Side-chain preferences of a nanobody modelled against a cullin neddylation domain

The target is a cullin neddylation domain-containing protein from the Peronosporaceae, and the sequence used may be just one domain of it.

Target sequence: MLTNCSPKVVKVATREVEEDRKMALQASIVRVLKTRRDILEPQLMIEVAEMLVSQFVPTATAIKQNVEILIQKEYLRRHESDPTRFLYAA

The binder is a nanobody of 116 residues with this starting sequence: EVQLVESGGGLVQAGGSLGLSCSASGLTFSLSIMGWYRQAPGKQREFVARILNPDYIFYADTVKGRFTISRDNAKNTVYLQMNSLKPEDTAVYYCSSVDRRSREYWGQGTLVTVSS

This is the structural model for those sequences.
């Protein structure tokens, strides 16, 4: 009698998978901003996660990192007095 | 019909404390992002605090450590506890709500005056 408890398989994302996820995150963030024009951070995180659920589950850290990249590229900006509010800039 | 009604404003001396509350109706409160803004005479409305849940609370730098936002979903009420008040905290304080469709709603405001 052998009960097989398979070890949890930890898949290490390859560099190509990580780049594809980064591109998908950035595209989703821009799409949400184009639609909403003005959005709060927690709502942005919800909408981005919902758009990507069939592909992967993004972490809050990954979304925040890609938001910063897109701010640097001038696709969006932070509200001048509320850092949790994003505005479409492009 | 969404309604947000602030209360608790008044006159308080510098260094004092004051608690604001905002009763909400006509919305799904537990799913709404609640917040406080303020507008001093001659100034633009500025962000004060925001809460979605206990794990997402954010404050403007000017009020961190002095103000505490909280909510009671059973009472459809959001609170702003203001401690160590300064004359520059004098403003009309507005409650805000953002629903799941990113629609933003505002209360009529409650005046807080901090005297030196």
């Amino acid at each position: 009698m052998l009960t097989n408890c398979s070890p949890k398989v930890v898949k290490v994302a390859t560099r190509e998978v990580e780049e594809d996820r980064k591109m998908a995150l950035q595209a989703s963030i821009v799409r949400v901003l184009k639609t909403r024009r003005d959005i709060l951070e927690p709502q942005l995180m919800i909408e981005v996660a919902e758009m990507l659920v069939s592909q992967f589950v993004p972490t809050a850290t990954a979304i925040k990192q890609n938001v910063e990249i897109l701010i640097q590229k001038e696709y969006l900006r932070r509200h001048e007095s509320d850092p949790t509010r994003f505005l479409y800039a492009a | 019909e969404v309604q947000l009604v602030e209360s608790g404003g008044g006159l308080v001396q510098a260094g004092g404390s004051l608690g604001l509350s905002c009763s909400a109706s006509g919305l799904t409160f537990s799913l709404s992002i609640m917040g406080w803004y303020r507008q001093a005479p001659g100034k633009q409305r500025e962000f004060v605090a925001r809460i979605l849940n206990p794990d997402y609370i954010f404050y403007a730098d000017t009020v961190k450590g002095r103000f505490t936002i909280s909510r009671d979903n059973a009472k459809n009420t959001v609170y702003l506890q203001m401690n160590s008040l300064k004359p520059e905290d004098t403003a009309v304080y507005y409650c805000s709500s953002v629903d799941r469709r990113s629609r933003e709603y505002w209360g009529q405001g409650t005046l807080v005056t901090v005297s030196s």

The site on the target comprises helical residues (Arg36, Glu41, Pro42, Gln43, Ile46, Glu47 and Glu50), strand residues (Asp38, Ile39, Leu40 and Arg85) and a loop from Ser81 to Thr84. Numbering is sequential along each chain and follows no antibody scheme. Binding was never measured: every structure and outcome here is a computational prediction.

At the start, the binder's Ile33 and Val98 rest on target Leu40. Binder Tyr37, Phe47 and Arg50 gather around target Asp82, while CDR3 forms salt bridges to target Glu50 and Arg85. Each variant adds one mutation to the running best and is compared with it.

The first variant changes the binder's phenylalanine 58 to valine, in CDR2, where the ring lies against target Thr84. It scores above the starting design and becomes the running best. Valine still touches Thr84, and binder Tyr56 now packs against target Glu41. The smaller side chain probably leaves the neighbouring tyrosine room to settle.

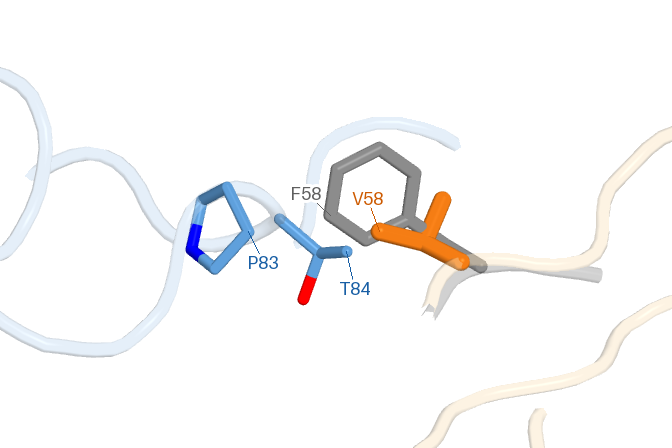
Phenylalanine 58 to valine near target Pro83 and Thr84, with the old side chain in gray, the new one in orange and target residues in blue. In every panel, a dashed line is a polar contact in that particular model; the text goes by what most predictions agree on, which may be fewer bonds.

In CDR3, the binder's arginine 100 is changed to alanine. The arginine forms a salt bridge with target Glu50 and a backbone hydrogen bond with Gln43. The mutation is predicted to be severely damaging, and the model cannot place the binder reliably. A methyl group can neither reach nor complement Glu50, which suggests that the charge pair is an anchor.

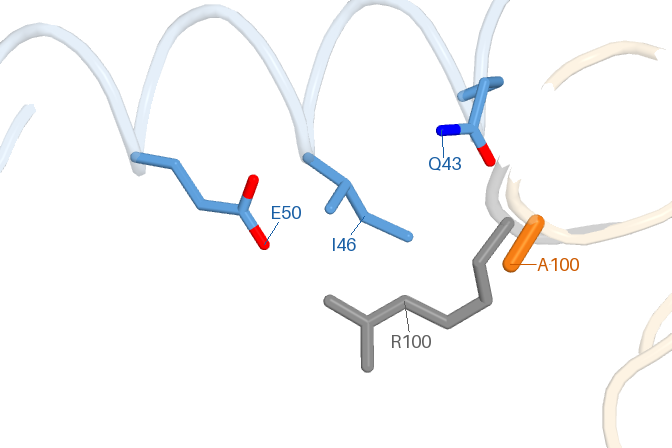
Arginine 100 to alanine, shown with target Gln43, Ile46 and Glu50.

The binder's Tyr56, in CDR2, hydrogen bonds to target Glu41 and lies against Glu41, Pro42 and Thr84. Mutating tyrosine 56 to phenylalanine makes the modelled interaction much weaker, with no dependable arrangement of the two chains. Only the hydroxyl is removed, so a polar group facing the Glu41 carboxylate appears to matter.

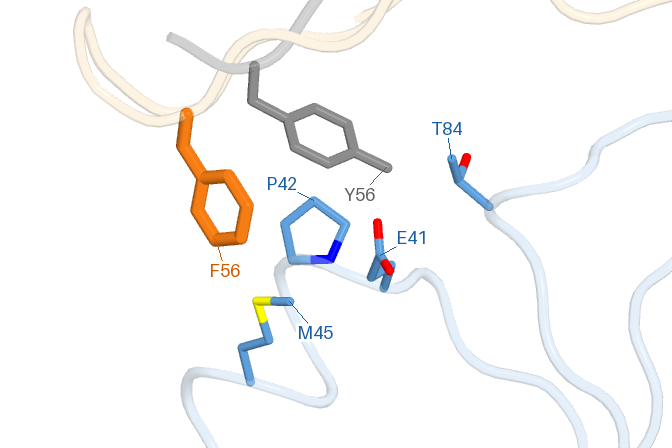
Tyrosine 56 to phenylalanine, shown with target Glu41, Pro42, Met45 and Thr84.

Another variant changes the binder's valine 58 to tyrosine, replacing a small contact with target Thr84. It scores far below the running best. The new ring spreads over target Glu41, Pro42 and Thr84, while binder Tyr56 loses its hydrogen bond and packing with Glu41. The two tyrosines seem to compete for one patch.

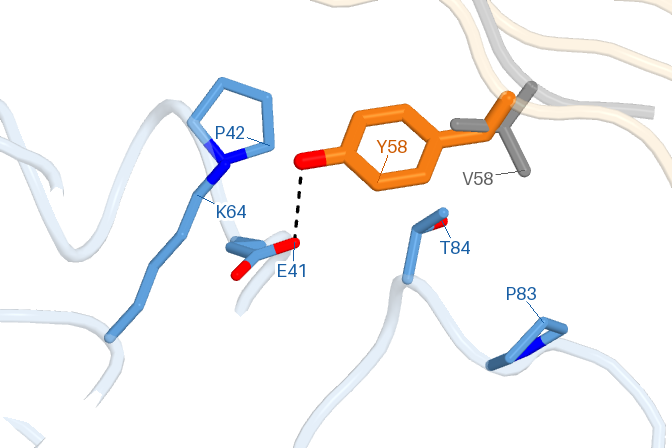
Valine 58 to tyrosine, shown with target Glu41, Pro42, Lys64, Pro83 and Thr84.

The binder's arginine 100 to serine puts a short polar group in place of the side chain that pairs with target Glu50. This variant is expected to be a far weaker binder, and its placement is uncertain. As alanine also fails here, the position probably needs length, positive charge or both.

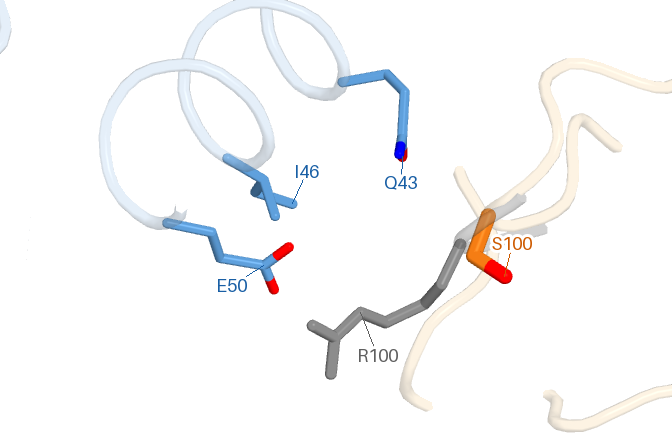
Arginine 100 to serine, shown with target Gln43, Ile46 and Glu50.

Changing the binder's valine 58 to lysine brings a long, charged chain to the contact with target Thr84. The modelled interaction gets much weaker, and no trustworthy complex emerges. Although target Glu41 is nearby, any attraction to it apparently cannot make up for the loss of a compact nonpolar group.

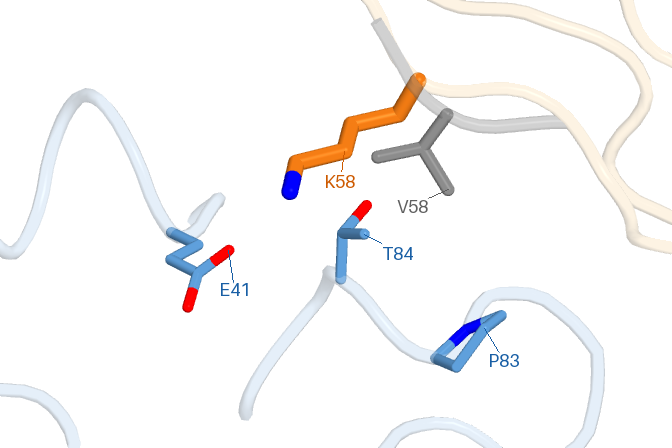
Valine 58 to lysine, shown with target Glu41, Pro83 and Thr84.

In CDR1, the binder's isoleucine 33, which touches target Leu40, Pro42 and Gln43, is changed to leucine. The variant scores below the running best. Leucine keeps Leu40 and Pro42 but lets go of Gln43. Binder Tyr56 also stops packing on target Glu41, although binder Phe47 picks up target Ser81. Moving the branch point of the side chain may shift how the whole nanobody sits.

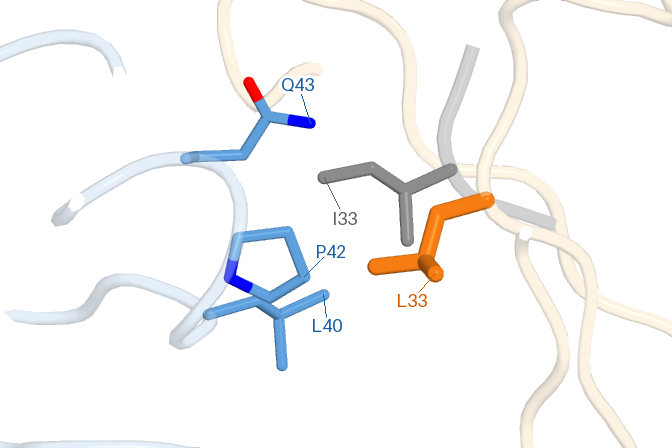
Isoleucine 33 to leucine, shown with target Leu40, Pro42 and Gln43.

The binder's tyrosine 56 to tryptophan enlarges the ring that meets target Glu41, Pro42 and Thr84. It is predicted to be damaging. Tryptophan retains a hydrogen bond to Glu41 and contact with Pro42 and Thr84, but no longer packs against Glu41. A backbone hydrogen bond to target Gln43 also passes from binder Arg100 to Asp99. The indole seems to supply a polar group at the cost of a poorer fit.

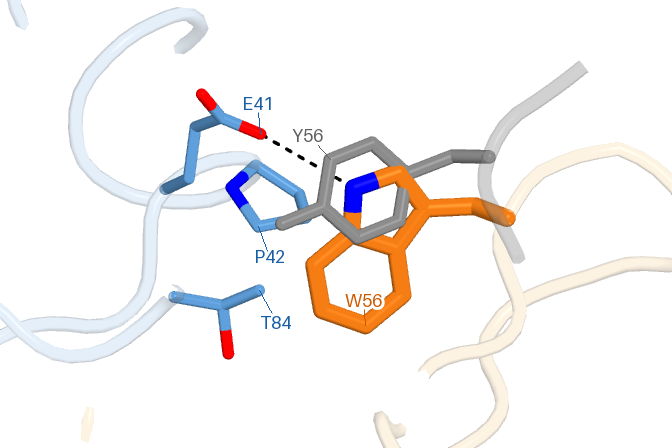
Tyrosine 56 to tryptophan, shown with target Glu41, Pro42 and Thr84.

With tyrosine 56 to lysine, the binder trades its ring and its hydroxyl bond to target Glu41 for a flexible, positive chain. The variant scores far below the running best and cannot be positioned with confidence. Opposite charge alone seems insufficient, perhaps because lysine offers no flat face to target Pro42 and Thr84.

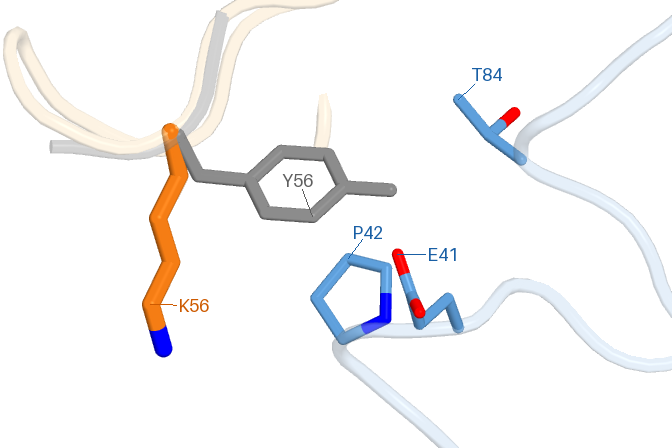
Tyrosine 56 to lysine, with the variant laid onto the earlier design's pose beside target Glu41, Pro42 and Thr84.

Elsewhere in CDR2, the binder's leucine 52, which rests on target Pro42, is changed to phenylalanine. This is predicted to be advantageous, and it joins Val58 in the running best. The ring keeps Pro42 and extends to target Ile46. Covering more of this nonpolar helical surface is the likely source of the gain.

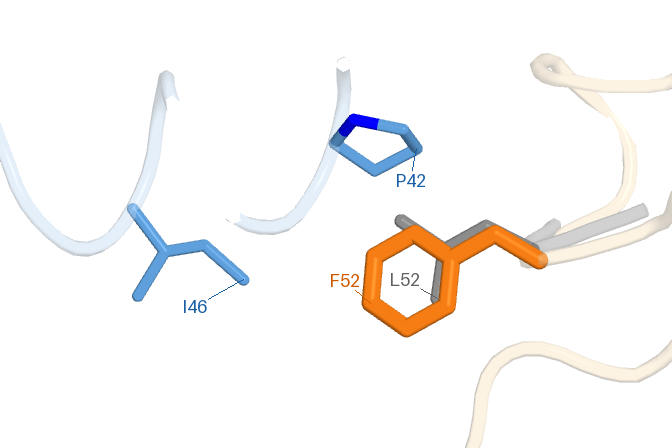
Leucine 52 to phenylalanine, shown with target Pro42 and Ile46.

The binder's Ser102, in CDR3, only grazes target Arg36, Asp38, Ile39, Gln43 and Glu47. With serine 102 to asparagine, the modelled interaction gets stronger, and the mutation is carried forward with Val58 and Phe52. Asparagine lies against Arg36 and hydrogen bonds to the backbone of Asp38. Its amide appears to reach just far enough to turn loose proximity into a defined contact.

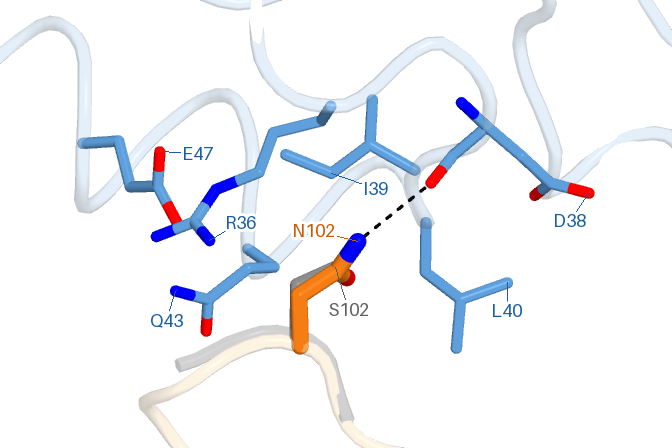
Serine 102 to asparagine, shown with target Arg36, Asp38, Ile39, Leu40, Gln43 and Glu47.

The binder's glutamate 104 to lysine reverses the charge of the CDR3 residue that forms a salt bridge with target Arg85. The variant is expected to be a much weaker binder, and the model finds no convincing position for it. Repulsion probably replaces attraction, at a spot where binder Arg50 already brings a positive charge close to Arg85.

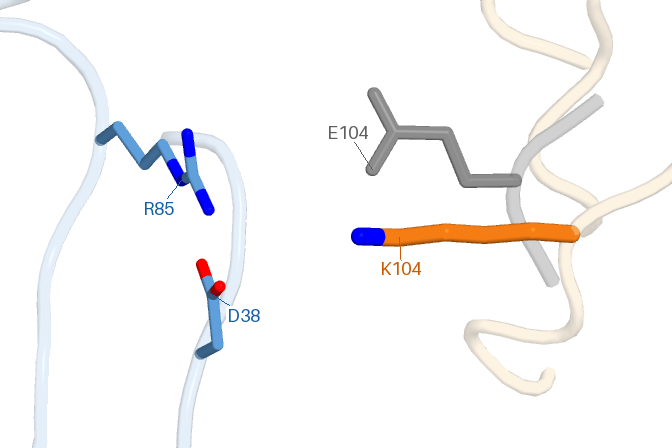
Glutamate 104 to lysine, shown with target Asp38 and Arg85.

Changing the binder's asparagine 102 to glutamine lengthens the side chain that touches target Arg36 and bonds to the Asp38 backbone. The variant scores below the running best. Glutamine contacts target Arg36, Ile39 and Gln43, but the hydrogen bond is gone. The extra methylene likely carries the amide past its partner, and broader packing does not compensate.

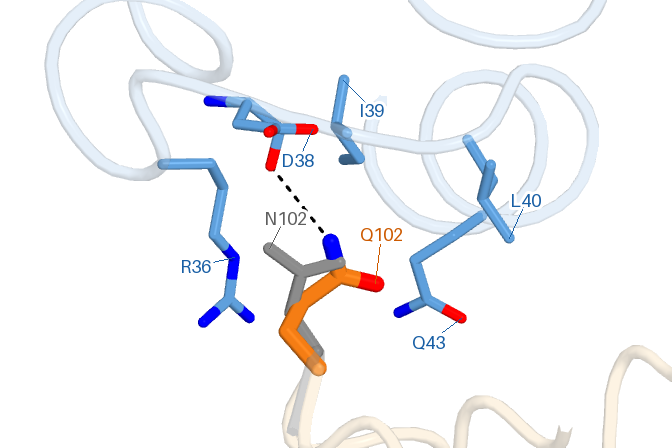
Asparagine 102 to glutamine, shown with target Arg36, Asp38, Ile39, Leu40 and Gln43.

The binder's isoleucine 33 to leucine is now tested alongside Phe52 and Asn102, with isoleucine still touching target Leu40, Pro42 and Gln43. It is predicted to be severely damaging, leaving the binding mode unresolved. Both tests point to a preference for isoleucine's shape, though the contacts do not explain the larger penalty here.

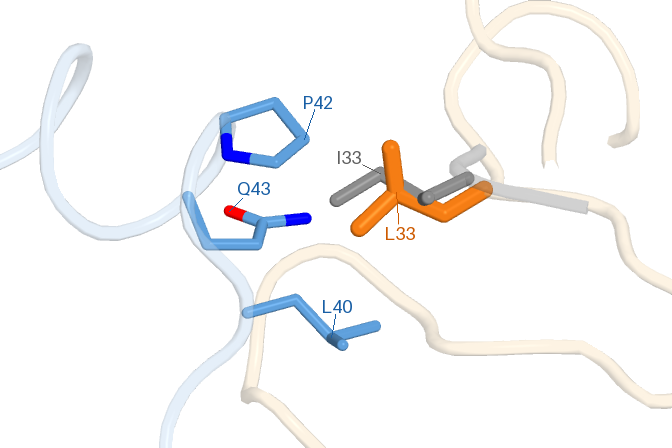
Isoleucine 33 to leucine in the design carrying Phe52 and Asn102, shown with target Leu40, Pro42 and Gln43.

The binder's valine 58 to threonine swaps a methyl for a hydroxyl at the contact with target Thr84. The modelled interaction gets far weaker, and no reliable complex is obtained. The two residues are nearly the same size, so this position seems to need nonpolar character as well as compactness.

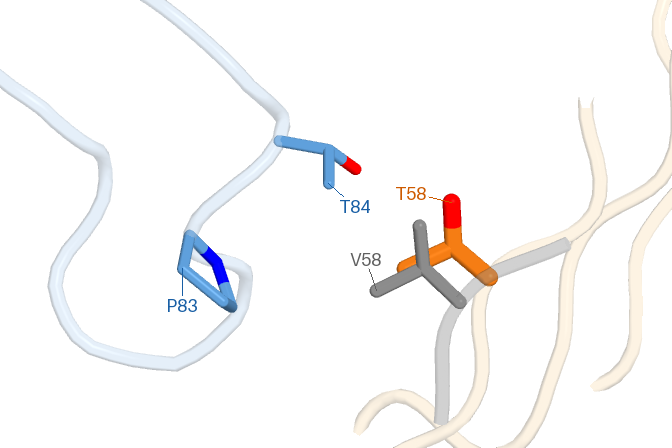
Valine 58 to threonine, shown with target Pro83 and Thr84.

Mutating the binder's asparagine 102 to glutamate places an acid where the amide meets target Arg36 and the Asp38 backbone. The variant scores far below the running best, and its position on the target is uncertain. Glutamate shares glutamine's extra length and cannot donate a hydrogen bond. It may also be repelled by target Asp38 and Glu47, despite the nearby arginine.

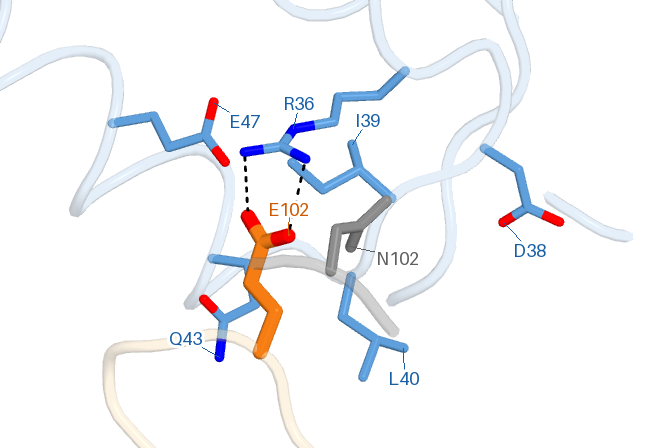
Asparagine 102 to glutamate, shown with target Arg36, Asp38, Ile39, Leu40, Gln43 and Glu47.

The binder's arginine 101, a CDR3 residue that only brushes target Arg36, is changed to proline. This is predicted to be highly damaging. Proline packs against target Arg36 and Gln43, and binder Asn102 gains a hydrogen bond to the Arg36 backbone, but binder Arg100 loses its salt bridge to target Glu50. The rigid ring probably reshapes the loop at the expense of that anchor.

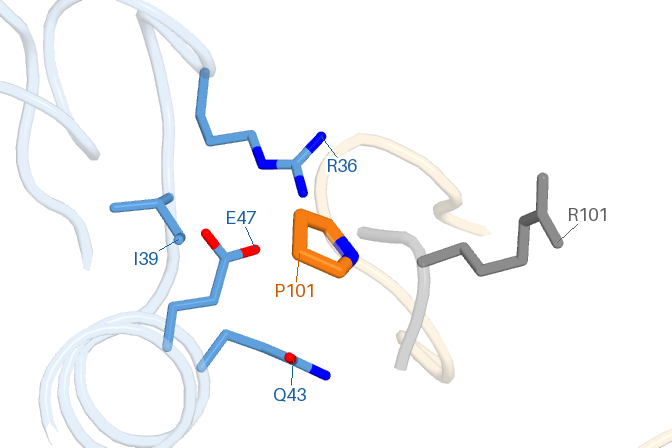
Arginine 101 to proline, with the old binder laid onto the new pose beside target Arg36, Ile39, Gln43 and Glu47.

The binder's valine 58 to tyrosine is repeated with Phe52 and Asn102 present, again replacing the small contact with target Thr84. The variant is expected to be a much weaker binder. Tyr58 hydrogen bonds to target Glu41 and lies on Pro42 and Thr84. Binder Tyr56 loses both its interactions with Glu41, and binder Arg50 stops packing on Thr84. The new bond thus appears to come at the neighbours' expense.

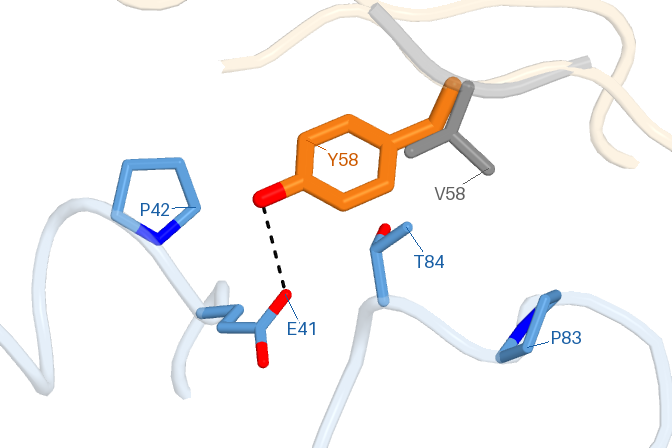
Valine 58 to tyrosine in the design carrying Phe52 and Asn102, shown with target Glu41, Pro42, Pro83 and Thr84.

In the same background, the binder's tyrosine 56 to tryptophan replaces the residue that bonds to target Glu41 and covers Pro42 and Thr84. It scores below the running best. The indole packs on Glu41 and Pro42 but has neither the hydrogen bond nor the Thr84 contact. In both backgrounds tryptophan reproduces only part of what tyrosine does, which likely explains its cost.

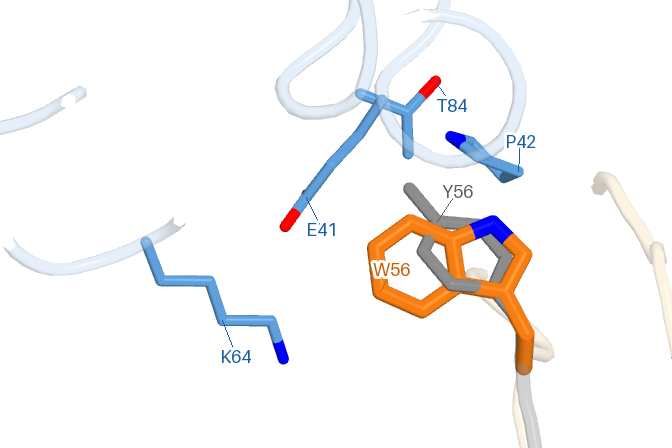
Tyrosine 56 to tryptophan in the design carrying Phe52 and Asn102, shown with target Glu41, Pro42, Lys64 and Thr84.

The best design overall carries three mutations: phenylalanine 58 to valine, leucine 52 to phenylalanine and serine 102 to asparagine. It scores far above the starting design, and its interface is predicted with confidence.

Final sequence: EVQLVESGGGLVQAGGSLGLSCSASGLTFSLSIMGWYRQAPGKQREFVARIFNPDYIVYADTVKGRFTISRDNAKNTVYLQMNSLKPEDTAVYYCSSVDRRNREYWGQGTLVTVSS

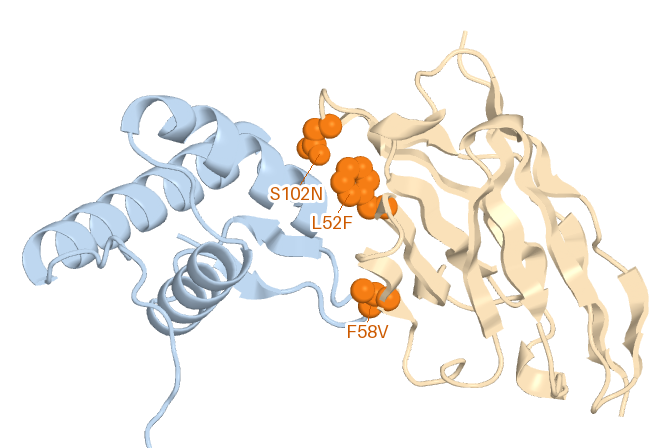
The whole final complex, with the target in pale blue, the binder in pale orange and the side chains that differ from the start as orange spheres.

Against this target, the predictions favor a well-fitted nonpolar centre flanked by specific polar contacts. The target's Leu40, Pro42 and Ile46 are best covered by isoleucine at binder position 33 and phenylalanine at 52. Binder position 56 suits tyrosine, with its ring on target Pro42 and Thr84 and its hydroxyl toward Glu41, while 58 suits the small, nonpolar valine. In CDR3, the predictions favor Arg100 opposite target Glu50, Glu104 opposite target Arg85, and the short neutral amide of Asn102 at the target's Asp38 backbone. Binder Tyr37, Phe47, Arg50 and Val98 also contribute contacts, but their preferences are untested.

The predictions disfavor leucine at binder position 33, phenylalanine, tryptophan or lysine at 56, and bulky or polar residues at 58. In CDR3 they count against a short side chain at 100, proline at 101, a longer or acidic residue at 102 and positive charge at 104. Added contacts appear to help only when the existing hydrogen bonds and salt bridges survive.